A phenylalanine at the end of a β-strand is the landmark of this site on an acyl-CoA thioesterase from Planctomycetota. The starting minibinder, 92 residues long, pairs its first strand with that strand and lays its second helix alongside. All the structures here are computed, and every effect is judged from the modelled interface rather than measured.

The target sequence: MAHTHSLEIRVRYHETDQMGRFYNARVLEWFEAGRTELLRDRGMSYAQIEQRGILLPMTESHVLFQNPARYDDALRLNTAVTFAGKARLRFDVTIEHLDAIPVARGHTIHAIVDPAGKPVRPPTWVRQLIEPAGDGN

The starting binder: MTLAELFEKAKEASKAEDASERWSGLSKVQGDIVFALQDEASREARARNEPEPDAYEVTLRILTDADGEIRIEAVLTFSRKDGPLELDIRQF

Predicted complex (target, then binder):
């Protein structure tokens, strides 16, 4: 079962004034906020993961842009994480207005690498960070 | 910044010798490319005097070829009530 995290955000002025229409300027920044908070909620910030010798470069992103969001809208970000094969992570994200009107959805793929950039199998502490807590018991 | 300039920036970032610097630069430019593709799709619809798309997708991947060179593929698809309009793949 994939581990999920829900985050509420408010759209800031800087994030919306580019075109004022169908396009949300900074959706990948919202994806990043979601995955950062998911990992923090599991006990380790992205920075702490890097301090322990694991880098998670983003090697794929996919965004389906659906409906606009405007300054001061309240949005719900739902992020889920799974392994994508032996040495990659996949984050799936949905973003919607609080009344469930979809704003955007997509995913990112991250390689799990050492500081030299070499792919590595996730160490036990990474697997524990990603896998749902109930599954380890 | 134009898509061409962003792809050149990505090519430059991919050549950094330090892996952390290389991936940090590539991660930053990916966000800029996705945003620029979104903006270009909107501008092209307006230039053709067409309605804005109902939805559009961007997929961006970082690939390594047989020679070890890093390149970026971007696929842009958008749709309207009458179906998808365009699929575009760009590489550097």
């Amino acid at each position: 079962m994939a581990h999920t995290h829900s985050l509420e955000i408010r759209v800031r002025y800087h994030e919306t004034d580019q075109m004022g229409r169908f396009y949300n300027a900074r959706v990948l920044e919202w994806f990043e906020a979601g995955r950062t908070e998911l990992l923090r909620d599991r006990g380790m910030s992205y920075a702490q993961i890097e301090q322990r010798g694991i880098l998670l470069p983003m090697t794929e992103s996919h965004v389906l842009f659906q409906n606009p969001a405007r300054y001061d809208d309240a949005l719900r970000l739902n992020t889920a994480v799974t392994f994508a094969g032996k040495a990659r992570l996949r984050f799936d994200v949905t973003i919607e207005h609080l009344d469930a009107i979809p704003v955007a959805r997509g995913h990112t793929i991250h390689a799990i690498v050492d500081p030299a950039g070499k792919p590595v199998r996730p160490p036990t502490w990474v697997r524990q960070l990603i896998e749902p807590a109930g599954d380890g018991n | 910044m134009t898509l061409a300039e962003l792809f050149e920036k990505a090519k430059e970032a991919s050549k950094a010798e330090d892996a952390s610097e290389r991936w940090s630069g590539l991660s930053k430019v990916q966000g800029d490319i996705v945003f620029a593709l979104q903006d270009e799709a909107s501008r092209e619809a307006r230039a053709r005097n067409e309605p804005e798309p109902d939805a559009y997708e961007v997929t961006l991947r970082i690939l390594t070829d047989a020679d070890g060179e890093i390149r970026i593929e971007a696929v842009l698809t958008f749709s309207r009530k009458d179906g998808p309009l365009e699929l575009d793949i760009r590489q550097f």

The first design substitutes S to K at position 20, in the binder's second helix, where the serine only grazes the target's L55. It comes out ahead in the prediction and becomes the running best. K20 forms a salt bridge with the target's E50, probably because lysine has both the reach and the charge that serine lacks. Elsewhere, the bridge from binder E52 to target R21 drops out.

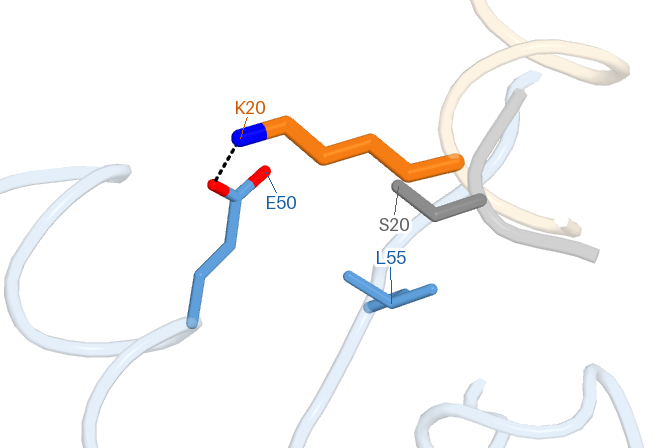
S to K at position 20 near the target's E50 and L55, with the old side chain gray, the new one orange and target residues blue. In every panel, a dashed line is a polar contact in that particular model; a bond that most other predictions lack is treated as absent in the text.

Next comes F to A at position 78, a second-strand residue with no steady target contact. This is predicted to be helpful and is kept. The alanine makes no contact either, so the effect is presumably indirect. Binder K81 gains hydrogen bonds to the target's N67 and Q66 backbone, while binder Q30 lets go of target M58, and binder V34 of target L28.

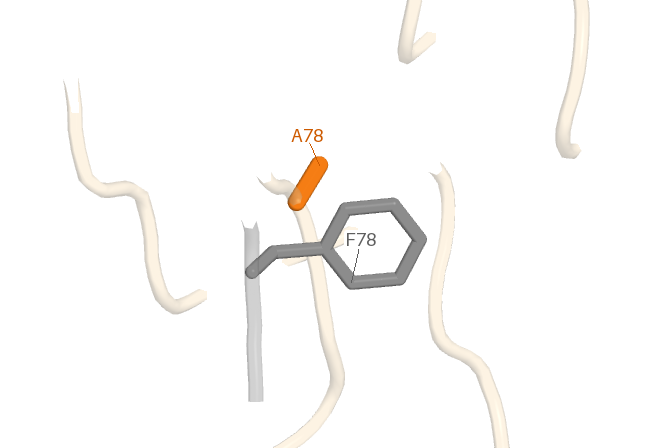
F to A at position 78, with no target residue near enough to draw.

One design combines V to L at position 58 with K to H at position 81. The valine pairs its backbone with the target's V63, and the lysine makes those new loop hydrogen bonds. It scores far below the running best and is dropped. L58 keeps the pairing and packs on V63, but H81 merely brushes Q66. The binder also loses K20's salt bridge and W23's contact with target T59. Histidine may be too short for the loop, or leucine may shift the strand.

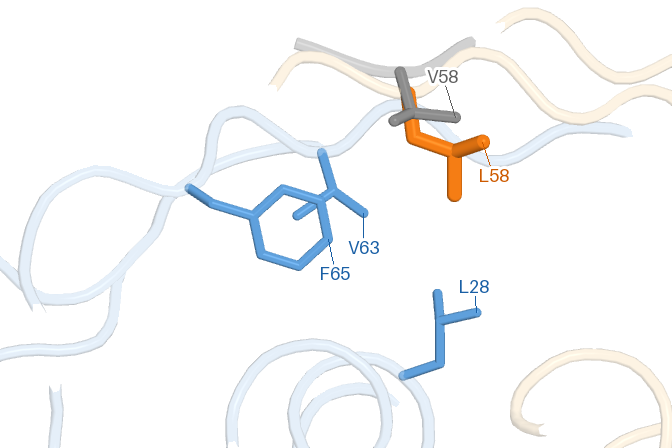
V to L at position 58, with the target's L28, V63 and F65.

In the second helix, A to L at position 19 comes with R to E at position 22. The alanine rests on the target's A116, and the arginine skims A116 and G117. The pair is predicted to bind much worse and is discarded. L19 lies on target L55 instead, E22 has no steady partner, and binder W23 and F35 lose contact with target T59 and Y23, respectively. Added bulk may displace the helix, though the charge reversal could equally be responsible.

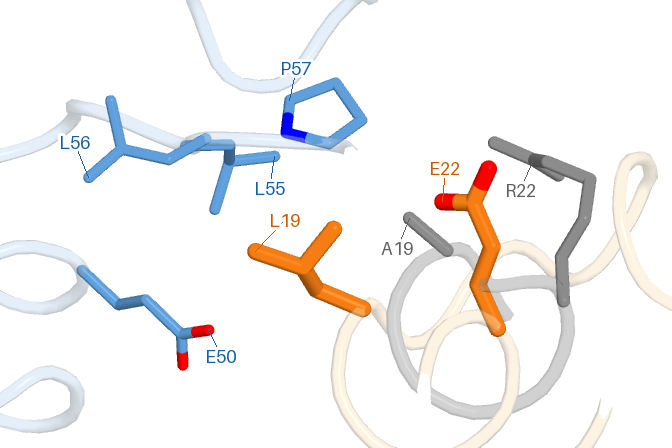
A to L at position 19 and R to E at position 22, with the old binder overlaid on the new pose beside the target's E50, L55, L56 and P57.

F to A at position 35 removes a ring that leans on the target's Y23. The substitution is predicted to be harmless, but brings no gain, so the phenylalanine stays. Alanine has no steady contact here, which suggests that the ring contributes little.

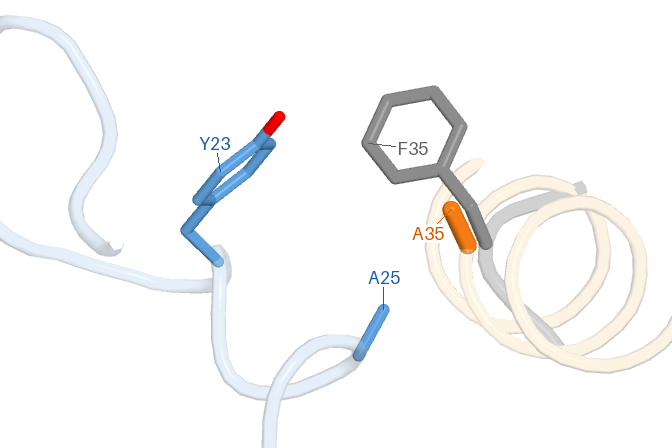
F to A at position 35, with the target's Y23 and A25.

A turn further along the helix is Q to L at position 38, where the glutamine now makes only glancing contact with the target's N24 and F65. This is predicted to stabilize the complex and gives the new running best. L38 packs against F65, and a nonpolar side chain likely suits that aromatic ring better than an amide does.

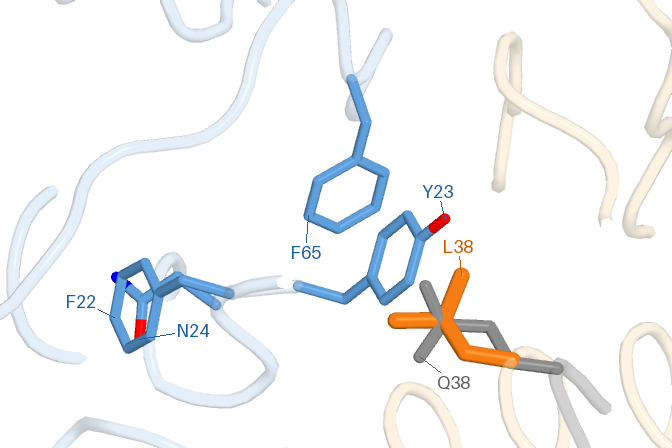
Q to L at position 38, with the target's F22, Y23, N24 and F65.

L to I at position 38 is then paired with E to D at position 57. The leucine sits on target F65, while the first-strand glutamate hydrogen-bonds to target H62 and lies against H62 and L64. The design scores level with the running best and is not adopted. I38 still covers F65, and D57 keeps the hydrogen bond and the L64 contact, so these close relatives seem to do much the same jobs.

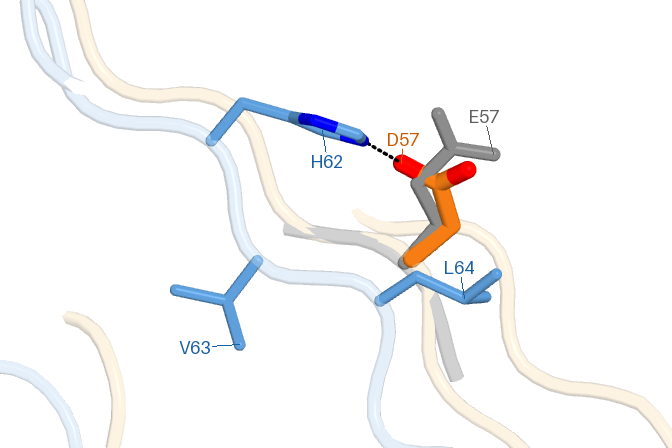
E to D at position 57, with the target's H62, V63 and L64.

Another design joins A to I at position 16, a loop residue without steady target contact, to K to S at position 20, the partner of target E50. It comes out far behind in the prediction and is rejected. I16 finds no partner, S20 hardly reaches the target's E50 or L55, and the hydrogen bonds of binder Q30 and K81 disappear. Losing the salt bridge is a plausible cause, consistent with the first design, although the isoleucine may contribute.

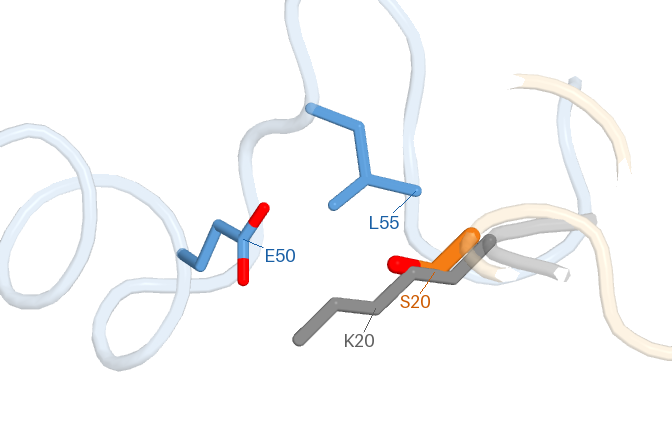
K to S at position 20, with the target's E50 and L55.

Y to F at position 56 takes the hydroxyl off a first-strand ring that touches the target's Y23 and F65, at a residue whose backbone pairs with F65. The predicted effect is neutral, and tyrosine is retained. F56 reproduces all of these contacts, so the hydroxyl appears dispensable.

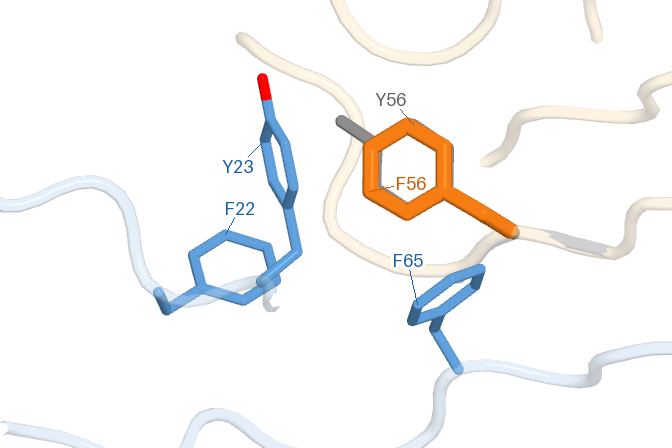
Y to F at position 56, with the target's F22, Y23 and F65.

Q to F at position 30 replaces a helix residue that at this stage hydrogen-bonds to the target's S61. It is predicted to be very harmful and is not kept. F30 packs on target M58 but cannot make the hydrogen bond, and binder E57 slips off target L64. A rigid ring may fit poorly beside the paired strands, where a flexible amide can adapt.

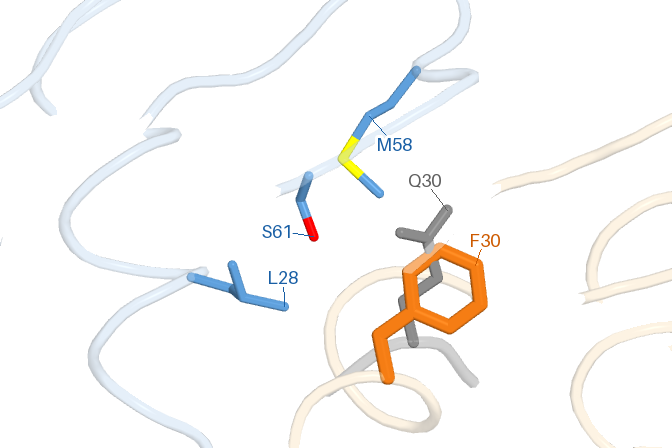
Q to F at position 30, with the target's L28, M58 and S61.

V to L at position 34 enlarges a side chain resting on the target's F65. The prediction is essentially unchanged, and valine stays. L34 reaches target L28 as well as F65, while binder Q30 loses its bond to target S61. These changes may offset each other, or that bond alone may matter little.

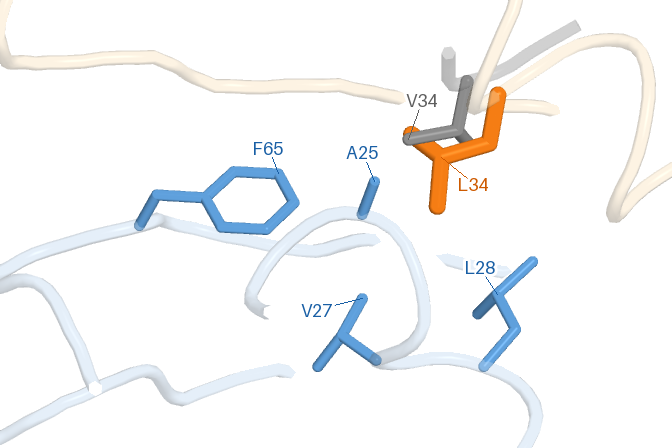
V to L at position 34, with the target's A25, V27, L28 and F65.

K to I at position 20 is tried with P to A at position 53. The lysine bridges to target E50, and the loop proline's backbone hydrogen-bonds to target Y23. This design scores below the running best and is set aside. I20 packs on target L55, A53 has no steady contact, and binder A19, W23 and K81 each lose contacts. Nonpolar packing may be a poor substitute for the charge pair, but removing the proline could also loosen its loop.

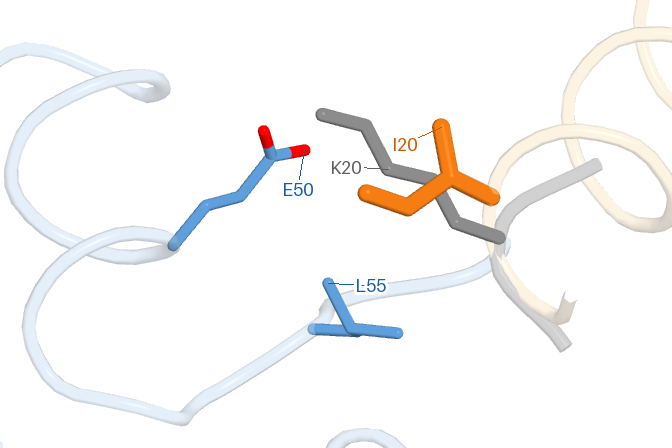
K to I at position 20, with the target's E50 and L55.

On the first strand, A to V at position 55 accompanies L to I at position 60. The alanine just reaches the target's F65, and the leucine pairs its backbone with target S61. Together they are predicted to bind better, and both are carried forward. V55 only skirts the target's L64 and F65, I60 keeps the pairing, and binder Q30 settles back on target M58. These small contact changes explain little. Both new residues are β-branched and may steady the strand, but neither can be credited alone.

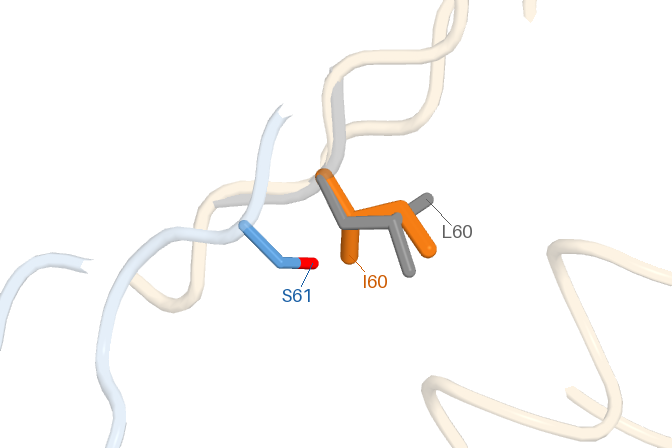
L to I at position 60, with the target's S61.

Y to W at position 56 enlarges the ring of a residue that packs and pairs with the target's F65. It ties with the running best in the prediction and is not taken up. W56 keeps both interactions and adds target V63, so there seems to be room for a larger ring but no reward for it.

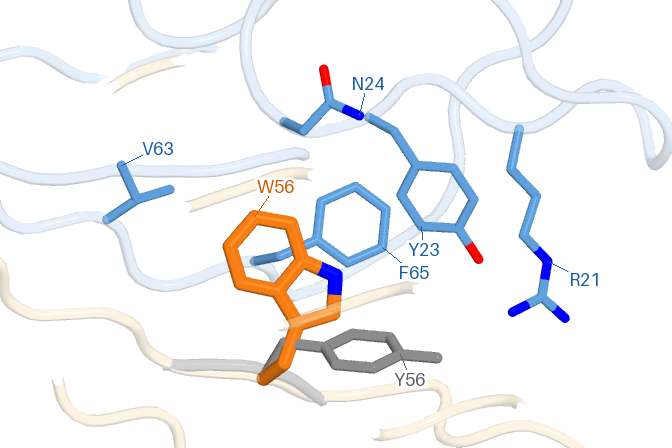
Y to W at position 56, with the target's R21, Y23, N24, V63 and F65.

I to Y at position 60 alters the residue whose backbone pairs with the target's S61. This is predicted to destabilize the complex, so isoleucine remains. Y60 keeps the pairing and packs on target M58, while binder Q30 loses its hydrogen bond to the M58 backbone and contacts target L28. The ring probably crowds the space that the glutamine uses.

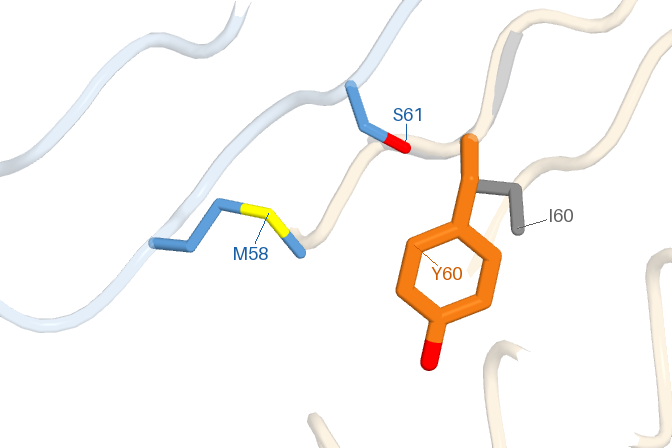
I to Y at position 60, with the target's M58 and S61.

S to Q at position 27 lengthens a helix residue that scarcely touches the target's M58. The design scores about the same as the running best, which stands. Q27 does pack on M58, but the extra contact apparently adds little.

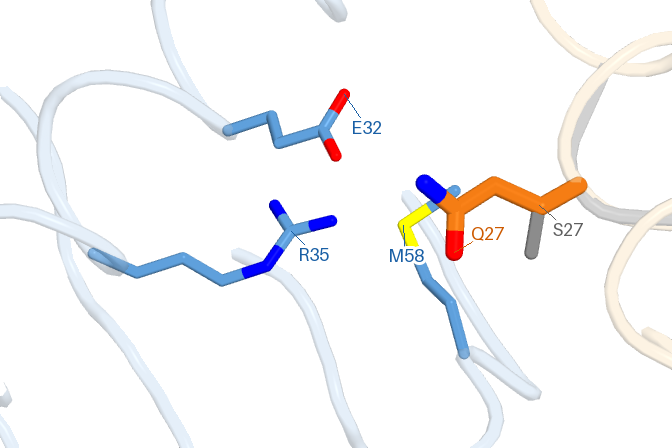
S to Q at position 27, with the target's E32, R35 and M58.

Y to F at position 56 returns, now with V55 and I60 in the binder and the tyrosine still packed and paired with target F65. It is predicted to be harmless and is not adopted. F56 holds on to F65 and also touches target F22, again suggesting no need for the hydroxyl.

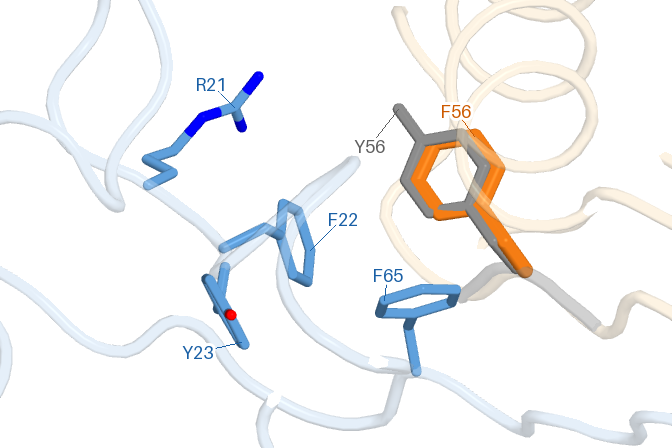
Y to F at position 56, with the target's R21, F22, Y23 and F65.

V to L at position 34 is also combined with Y to F at position 56. Both old residues lie against the target's F65, and the valine touches target L28 too. The pair comes out even in the prediction, leaving the running best in place. The new residues preserve those contacts, though binder Q30 stops packing on target M58. This patch seems tolerant of modest changes among hydrophobic side chains.

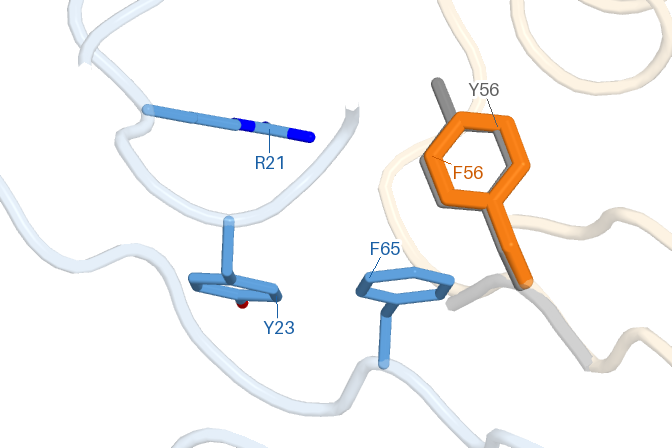
Y to F at position 56 in the design that also has L34, with the target's R21, Y23 and F65.

The overall best carries K20, L38, V55, I60 and A78. It scores far above the starting binder, and its interface is predicted with confidence.

Its sequence: MTLAELFEKAKEASKAEDAKERWSGLSKVQGDIVFALLDEASREARARNEPEPDVYEVTIRILTDADGEIRIEAVLTASRKDGPLELDIRQF

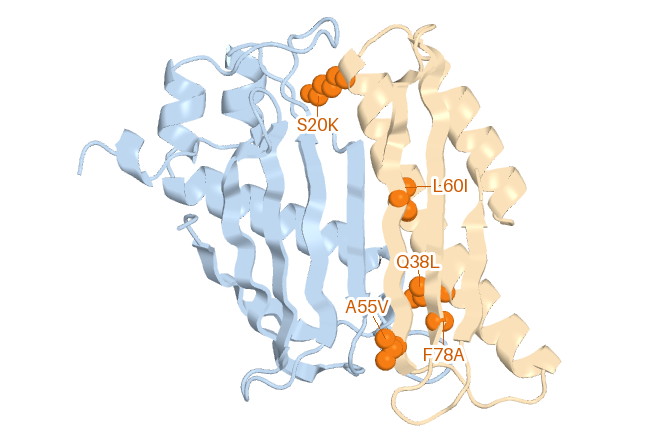
The final complex, with the target pale blue, the binder pale orange and side chains that differ from the start as orange spheres.

For this target, the predictions favor a strand that pairs binder positions 56, 58, 60 and 62 with the target's F65, V63, S61 and T59, with β-branched residues at binder positions 55 and 60, which helped as a pair. Around target F65 they favor hydrophobic side chains: valine or leucine at position 34, leucine or isoleucine at 38, and any of the three aromatics tried at 56.

The favored polar contacts are a lysine at binder position 20 for target E50, a glutamine at 30 for target M58 and S61, an acid at 57 for target H62, and a lysine at 81 for target Q66 and N67. Alanine is preferred to phenylalanine at 78, away from the interface. Binder W23 on target P57 and T59, and binder R61 against target E60, also belong to the modelled interface, though neither is ever varied.

The predictions argue against aromatic rings at binder positions 30 and 60 and against giving up the charge at 20. They also disfavor binder L19 with E22 and L58 with H81, although the blame within each pair is unresolved.